Designing a minibinder against an ester cyclase

The target is an ester cyclase from an Anaerolineae bacterium.

Target sequence: MTIDQHKIIVERLFKKLWLQGDLAVVDEWVAADYVLHSSLFPADCWGLKQAVTLLRDAFPAFGGRVDDVIAAGDRVACRWIRYSLHDGEFMDVAATGREVTIKGMTIYRLDHHKVVEEWLEIDLFDLMRQIGAISLPE

Starting binder sequence: MKRERLSDEEFAKEMYELLKEAVKKVPNFKEKFKKALEDYSYDLMKELKKPFEEDLKKDPELRRQLFRMLSKNPNILLEVIEKV

Here is the predicted structure of the unmutated complex.
Amino acid sequence: MTIDQHKIIVERLFKKLWLQGDLAVVDEWVAADYVLHSSLFPADCWGLKQAVTLLRDAFPAFGGRVDDVIAAGDRVACRWIRYSLHDGEFMDVAATGREVTIKGMTIYRLDHHKVVEEWLEIDLFDLMRQIGAISLPE
Amino acid sequence: MKRERLSDEEFAKEMYELLKEAVKKVPNFKEKFKKALEDYSYDLMKELKKPFEEDLKKDPELRRQLFRMLSKNPNILLEVIEKV
């Protein structure tokens, strides 16, 4: 696959799946034997759909972007930003109504134009600080 | 204000008045707003903030409902802007 094809897949997954919640994208662009590596979510395609739903319920997104898309071999890495509202319960923290910026990095492994593996790292410490769950002196 | 979460109808009425004023103040606002909704991107947030900032500061529940609609049902906003 070309660098441009990798970028298209990453940007589509970010916009349509993670921001807009179009779960049909999983059936189209994610392999049936997909594995998700994350601290928060189950590791399979069903877990991916649950992750998208949970994040959108707690943090509906009103924008975002993908930066620093880097492709090498069958891997694509990106740095992303999601602009969201804290509008539902998350990790025992009730909705605060605060606007938050959720930041992270993801590595995708691709095969035959589908995502077969994903490593998802969300800056959860920063998110929990923004919603008031972590209150550290400055 | 202490008001409850807005119904879709109440939200549409409130947004109509704001969008009507924005169209008067900002050249090509209607086009830009429709494109920002269609693109659902970083630029959507930038375009939506400029003309509404003070009104949304005064009305936190309207602001929250706007962001919910951007996430889950932007078609209501497309319908409203067409009427303006």
């Amino acid at each position: 696959m070309t660098i441009d094809q990798h970028k298209i897949i990453v940007e589509r997954l970010f916009k349509k799946l993670w921001l807009q919640g179009d779960l049909a994208v999983v059936d189209e662009w994610v392999a049936a034997d997909y594995v998700l590596h994350s601290s928060l979510f189950p590791a399979d395609c069903w877990g991916l759909k649950q992750a998208v739903t949970l994040l959108r319920d707690a943090f509906p997104a009103f924008g975002g972007r993908v930066d620093d898309v880097i492709a090498a071999g069958d891997r694509v890495a990106c740095r992303w930003i999601r602009y969201s509202l804290h509008d539902g319960e998350f990790m025992d923290v009730a909705a605060t109504g605060r606007e938050v910026t959720i930041k992270g990095m993801t590595i995708y492994r691709l095969d035959h134009h589908k995502v077969v593996e994903e490593w998802l790292e969300i800056d959860l410490f920063d998110l929990m600080r923004q919603i008031g769950a972590i209150s550290l002196p400055e | 204000m202490k008001r409850e979460r807005l119904s879709d109808e109440e939200f549409a009425k409130e947004m109509y008045e704001l969008l009507k004023e924005a169209v008067k103040k900002v050249p090509n606002f209607k086009e830009k707003f429709k494109k920002a909704l269609e693109d659902y991107s970083y630029d959507l947030m930038k375009e939506l903030k400029k003309p509404f900032e003070e009104d949304l500061k005064k009305d936190p529940e309207l602001r929250r409902q706007l962001f919910r609609m951007l996430s889950k049902n932007p078609n209501i906003l497309l319908e409203v802007i067409e009427k303006v």

None of these binders has been made or assayed, so every structure and binding effect here is a prediction.

We begin with Y42R, in the binder's third helix, where the tyrosine rests against the target's Y83. Computed binding goes down. The variant has no reliable placement on the target, which suggests that a flexible, charged chain is a poor stand-in for a ring beside this aromatic residue.

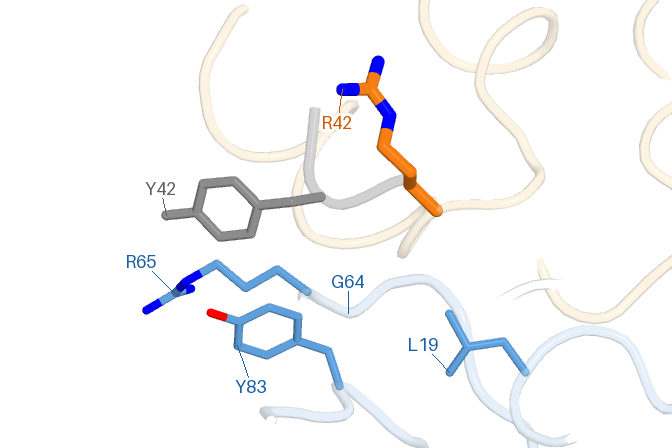
Y42R overlaid on the earlier pose near target L19, G64, R65 and Y83, with the old side chain gray, the new one orange and target residues blue. Only one of the repeated predictions is pictured each time, with dashes for its possible hydrogen bonds; the description keeps to bonds found in a majority of the models.

Next is K49M, in the same helix, at a lysine that makes no lasting contact with the target. Computed binding goes up, and this becomes the running best. The methionine stays off the target too, and the binder's S71 loses a hydrogen bond to target R56, so the contacts do not explain the gain.

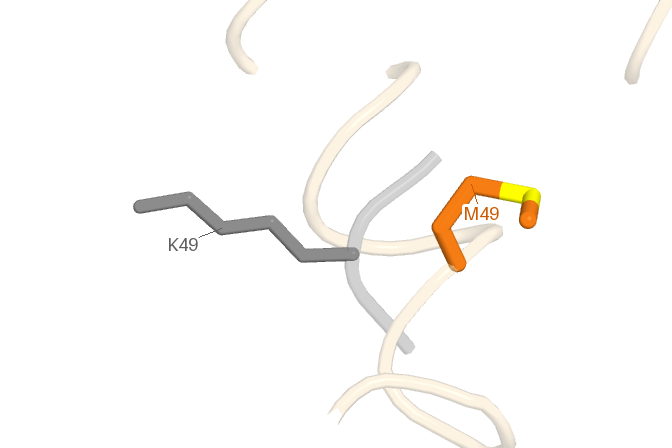
K49M with the two designs overlaid and no target residue close enough to draw.

With K49M in place, we try Y40R. This loop tyrosine lies against the target's L19 and Q20 and hydrogen-bonds to the backbone of its A61. Computed binding goes down sharply. No dependable pose emerges, probably because arginine cannot supply the broad, flat surface that the ring lays over this patch.

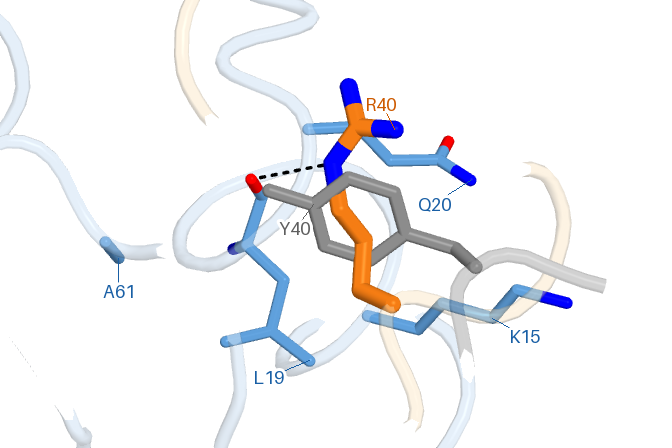
Y40R near target K15, L19, Q20 and A61.

R64E reverses a charge in the binder's fifth helix, where the arginine leans on target L85 and G97. Here computed binding goes down. Glutamate keeps G97 but loses L85, and neighboring contacts shift: binder Y40 and K72 gain polar links, while S71 loses its hydrogen bonds. A negative charge may sit badly in a region that includes the target's D87 and E99.

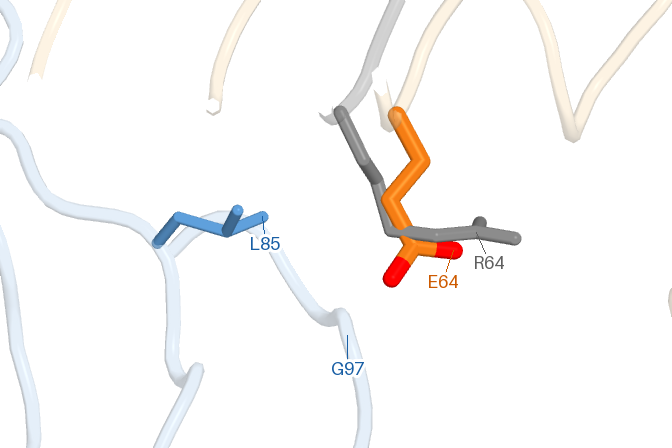
R64E beside target L85 and G97.

Now Y40E puts an acid in place of the tyrosine that covers target L19 and Q20. Computed binding goes down a long way, and the complex cannot be placed with confidence. Both charges have now fared badly here, so the likely problem is the missing ring and its hydroxyl.

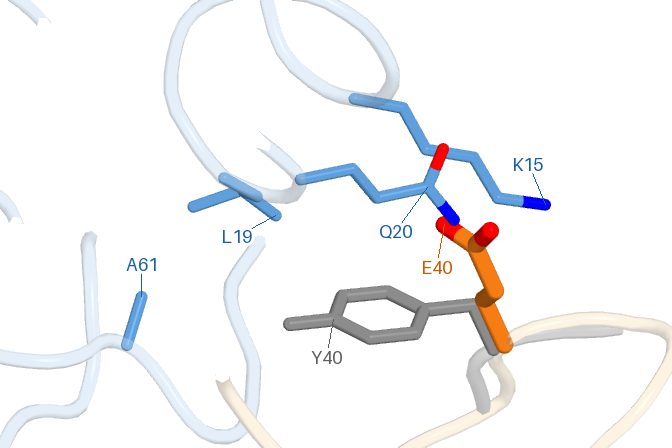
Y40E overlaid on the earlier pose near target K15, L19, Q20 and A61.

The next step is R68K, in the fifth helix. This arginine touches target L85 and D87 and forms a salt bridge with the latter. Computed binding goes down steeply, leaving no trustworthy pose. Lysine keeps the positive charge, so charge alone seems insufficient. Arginine reaches farther, and its flat guanidinium group can offer a carboxylate paired hydrogen bonds.

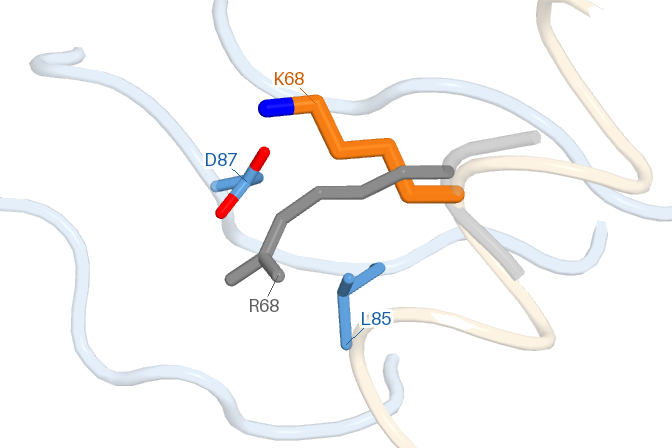
R68K beside target L85 and D87.

Along the same helix, S71F replaces a serine that nestles against target P60 and A61, hydrogen-bonding to the A61 backbone and, through its own backbone, to R56. The computed binding goes down by a wide margin. The variant finds no convincing pose. Phenylalanine is probably too large for such a close approach, and it has no hydroxyl to offer.

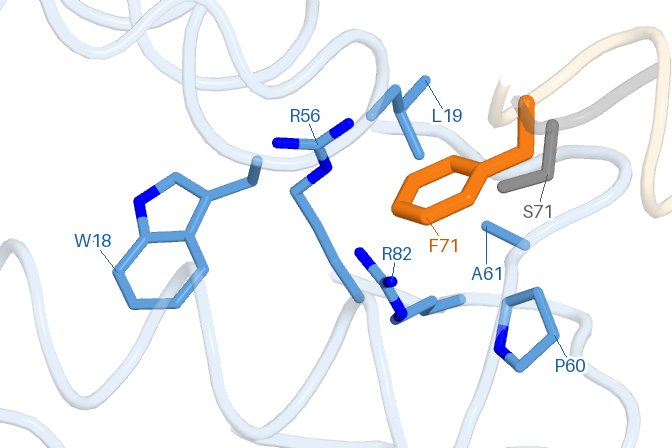
S71F among target W18, L19, R56, P60, A61 and R82.

With R68Y, an aromatic ring replaces the arginine that lies on target L85 and pairs with D87. Computed binding goes down heavily, and the placement is again uncertain. Tyrosine is large and can donate a hydrogen bond, but it cannot form a salt bridge, and its rigid shape may not fit.

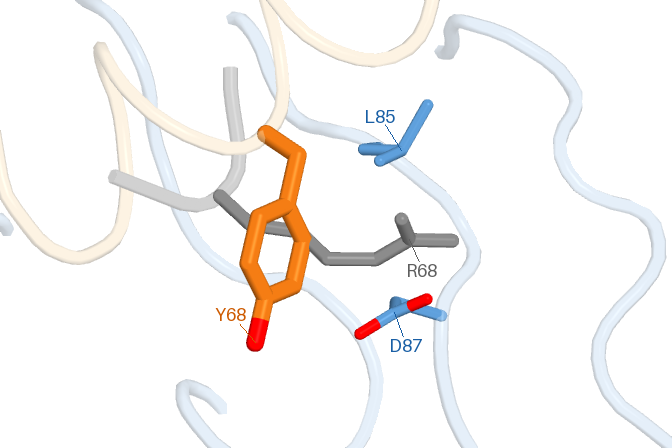
R68Y beside target L85 and D87.

R68Q offers a neutral amide in place of that same partner of target L85 and D87. Computed binding goes down, though less than with lysine or tyrosine, for reasons that are unclear without a reliable pose. Together, these substitutions suggest that the site needs arginine's combination of reach, shape and charge.

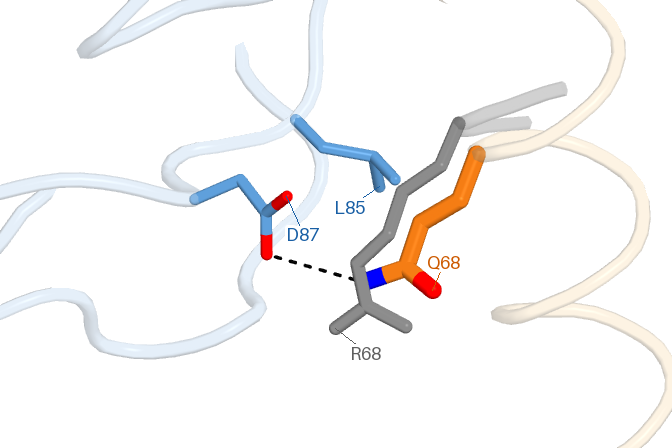
R68Q beside target L85 and D87.

Y42G strips the side chain from a tyrosine that, in the running best, sits against target F62 and G63. With it, computed binding goes down. Glycine only grazes F62, G63, G64 and Y83 on the target. The binder's D43 picks up a salt bridge to target R65 and a hydrogen bond to Y83, while S71 loses its bond to R56. The new polar links apparently cannot replace the ring, and glycine may also loosen the helix.

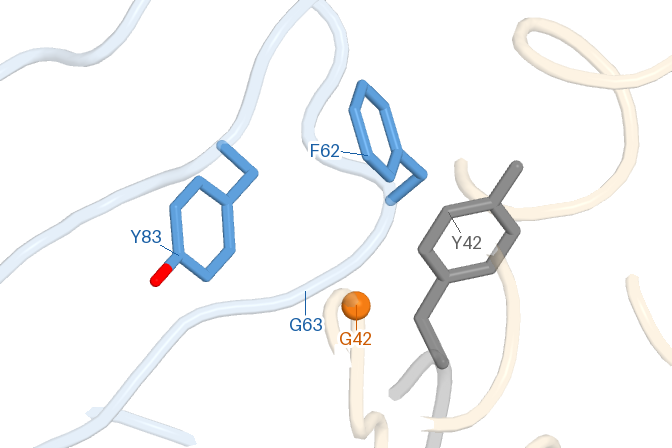
Y42G near target F62, G63 and Y83.

We turn to L70I, in the fifth helix, where leucine presses against the target's F62. Computed binding goes up substantially, and L70I joins K49M in the running best. Isoleucine still meets F62, and binder Y40 gains a backbone-to-backbone hydrogen bond with target G64. Branching closer to the backbone may seat the helix better on the aromatic ring. The new bond is unlikely to be the whole story, since it also appeared with R64E.

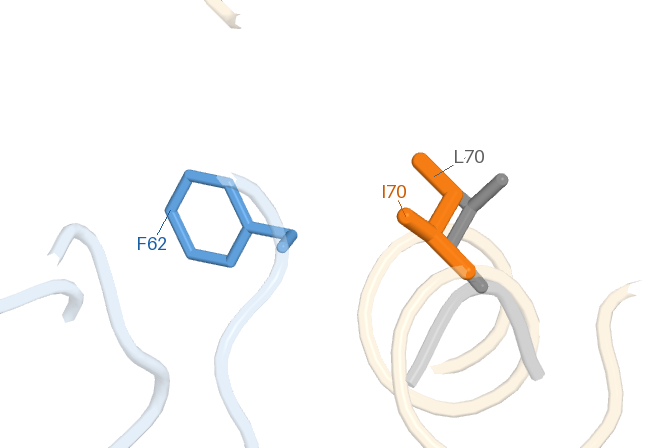
L70I beside target F62.

On this background comes R64F, at the arginine that touches target L85 and G97. Computed binding goes down markedly. Phenylalanine keeps those partners and reaches D87, and binder F67 now meets L85, but binder R68 loses its packing against L85 and D87. The ring seems to win its contacts by crowding out a more valuable neighbor.

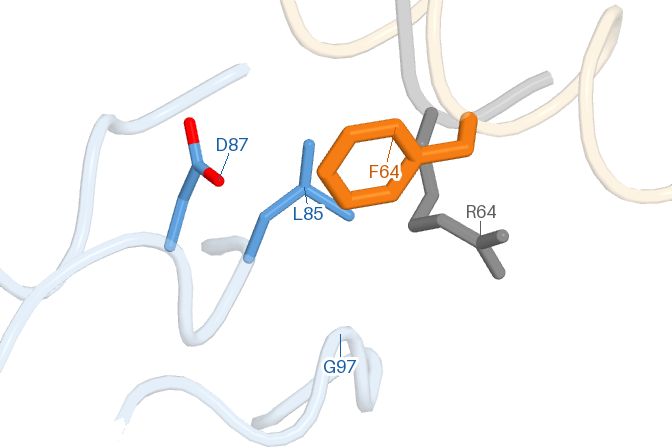
R64F near target L85, D87 and G97.

R64N gives that position, still facing target L85 and G97, a small neutral side chain. Computed binding holds about level, and the running best keeps its arginine. Asparagine retains L85 and gives up G97, while binder F67 also comes to touch L85. A positive charge therefore seems optional here, provided the replacement is neither acidic nor a bulky ring.

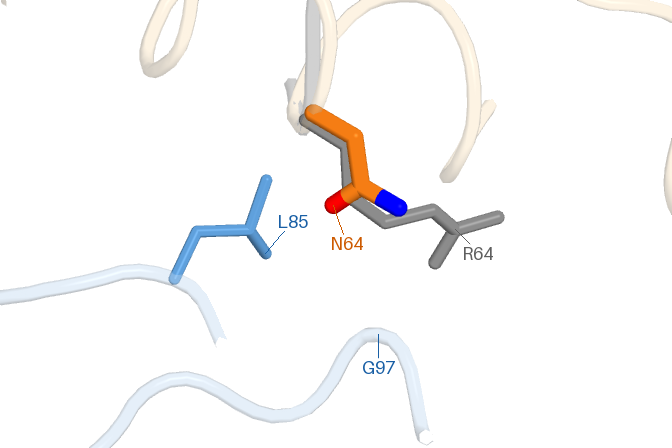
R64N beside target L85 and G97.

K72R changes a fifth-helix lysine that forms a salt bridge with target D57 and a hydrogen bond to the backbone of R56. Computed binding is essentially unchanged, so lysine stays. The arginine bonds to the D57 backbone, rests on P60 and makes its salt bridge with D87. One acidic partner appears to have been traded evenly for another.

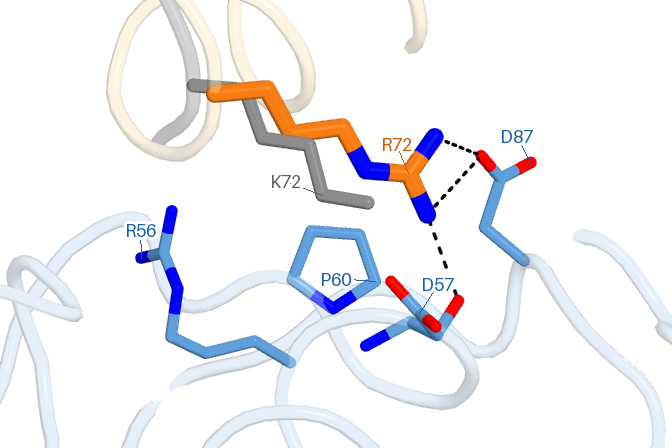
K72R near target R56, D57, P60 and D87.

K34E reverses a charge in the binder's second helix, at a lysine with no persistent target contact. Computed binding goes up, and the substitution enters the running best alongside K49M and L70I. Glutamate makes no stable contact either, so the interface offers no direct explanation. An effect on the binder's own fold or charge balance is possible.

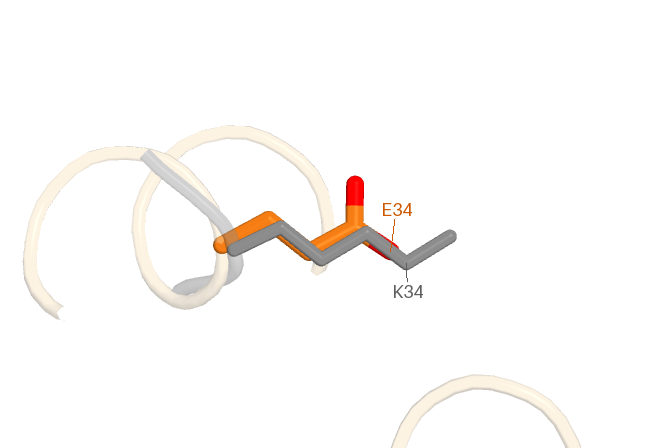
K34E, with no target residue close enough to draw.

N75E adds an acid to the sixth helix, where the asparagine has no regular partner on the target. Computed binding stays about where it was, and the substitution is not kept. Glutamate remains unengaged as well, so adding negative charge away from the contacts does not seem to help everywhere.

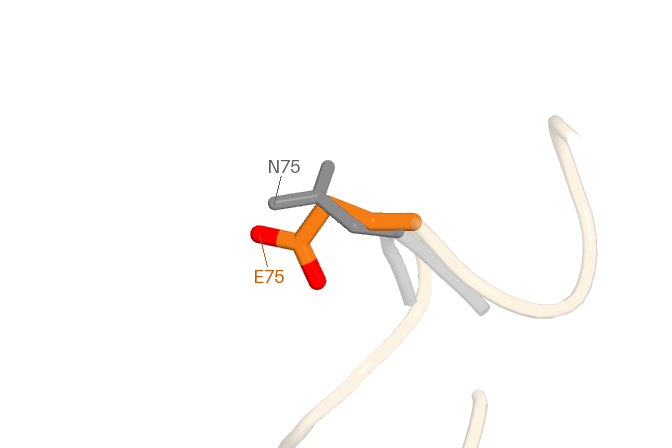
N75E, with no target residue close enough to draw.

F67P changes a fifth-helix phenylalanine that lies against target F62 and E99. Computed binding goes down dramatically. Proline still touches F62 but loses E99, and binder R64 comes away from G97. Proline both removes the large ring and lacks the backbone hydrogen that a helix relies on, and either change could be responsible.

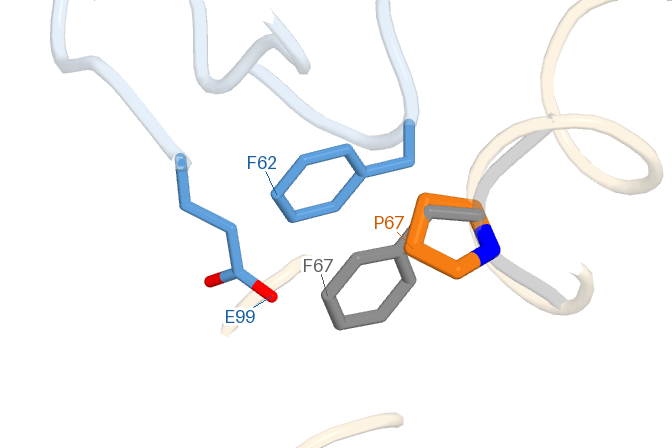
F67P near target F62 and E99.

The best design overall carries K34E/K49M/L70I. Its computed binding is far above that of the starting binder, and its interface is predicted with confidence.

Final binder sequence: MKRERLSDEEFAKEMYELLKEAVKKVPNFKEKFEKALEDYSYDLMKELMKPFEEDLKKDPELRRQLFRMISKNPNILLEVIEKV

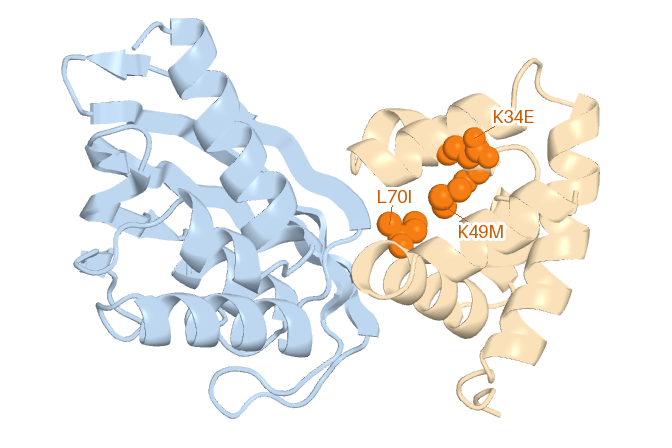
The final complex, with the target pale blue, the binder pale orange and the side chains that differ from the start as orange spheres.

So what does this target want? The predictions favor hydrophobic side chains around its F62: tyrosine at binder position 42, which also meets target Y83, phenylalanine at 67 and isoleucine at 70. They favor tyrosine at 40, covering target L19 and Q20 with its backbone bonded to G64, and a small serine at 71, close against P60 and A61.

The target's acidic residues are met by positive binder side chains. Arginine at 68, paired with D87, is preferred to every replacement tried, while 72 accepts lysine or arginine. Binder R63 pairs with target E99, though it was never varied. Position 64 takes arginine or asparagine, and away from the contacts the predictions favor glutamate at 34 and methionine at 49.

They weigh against charged residues at 40, arginine or glycine at 42, glutamate or a bulky ring at 64, a large side chain at 71, and proline at 67, within the helix that carries most of the interface.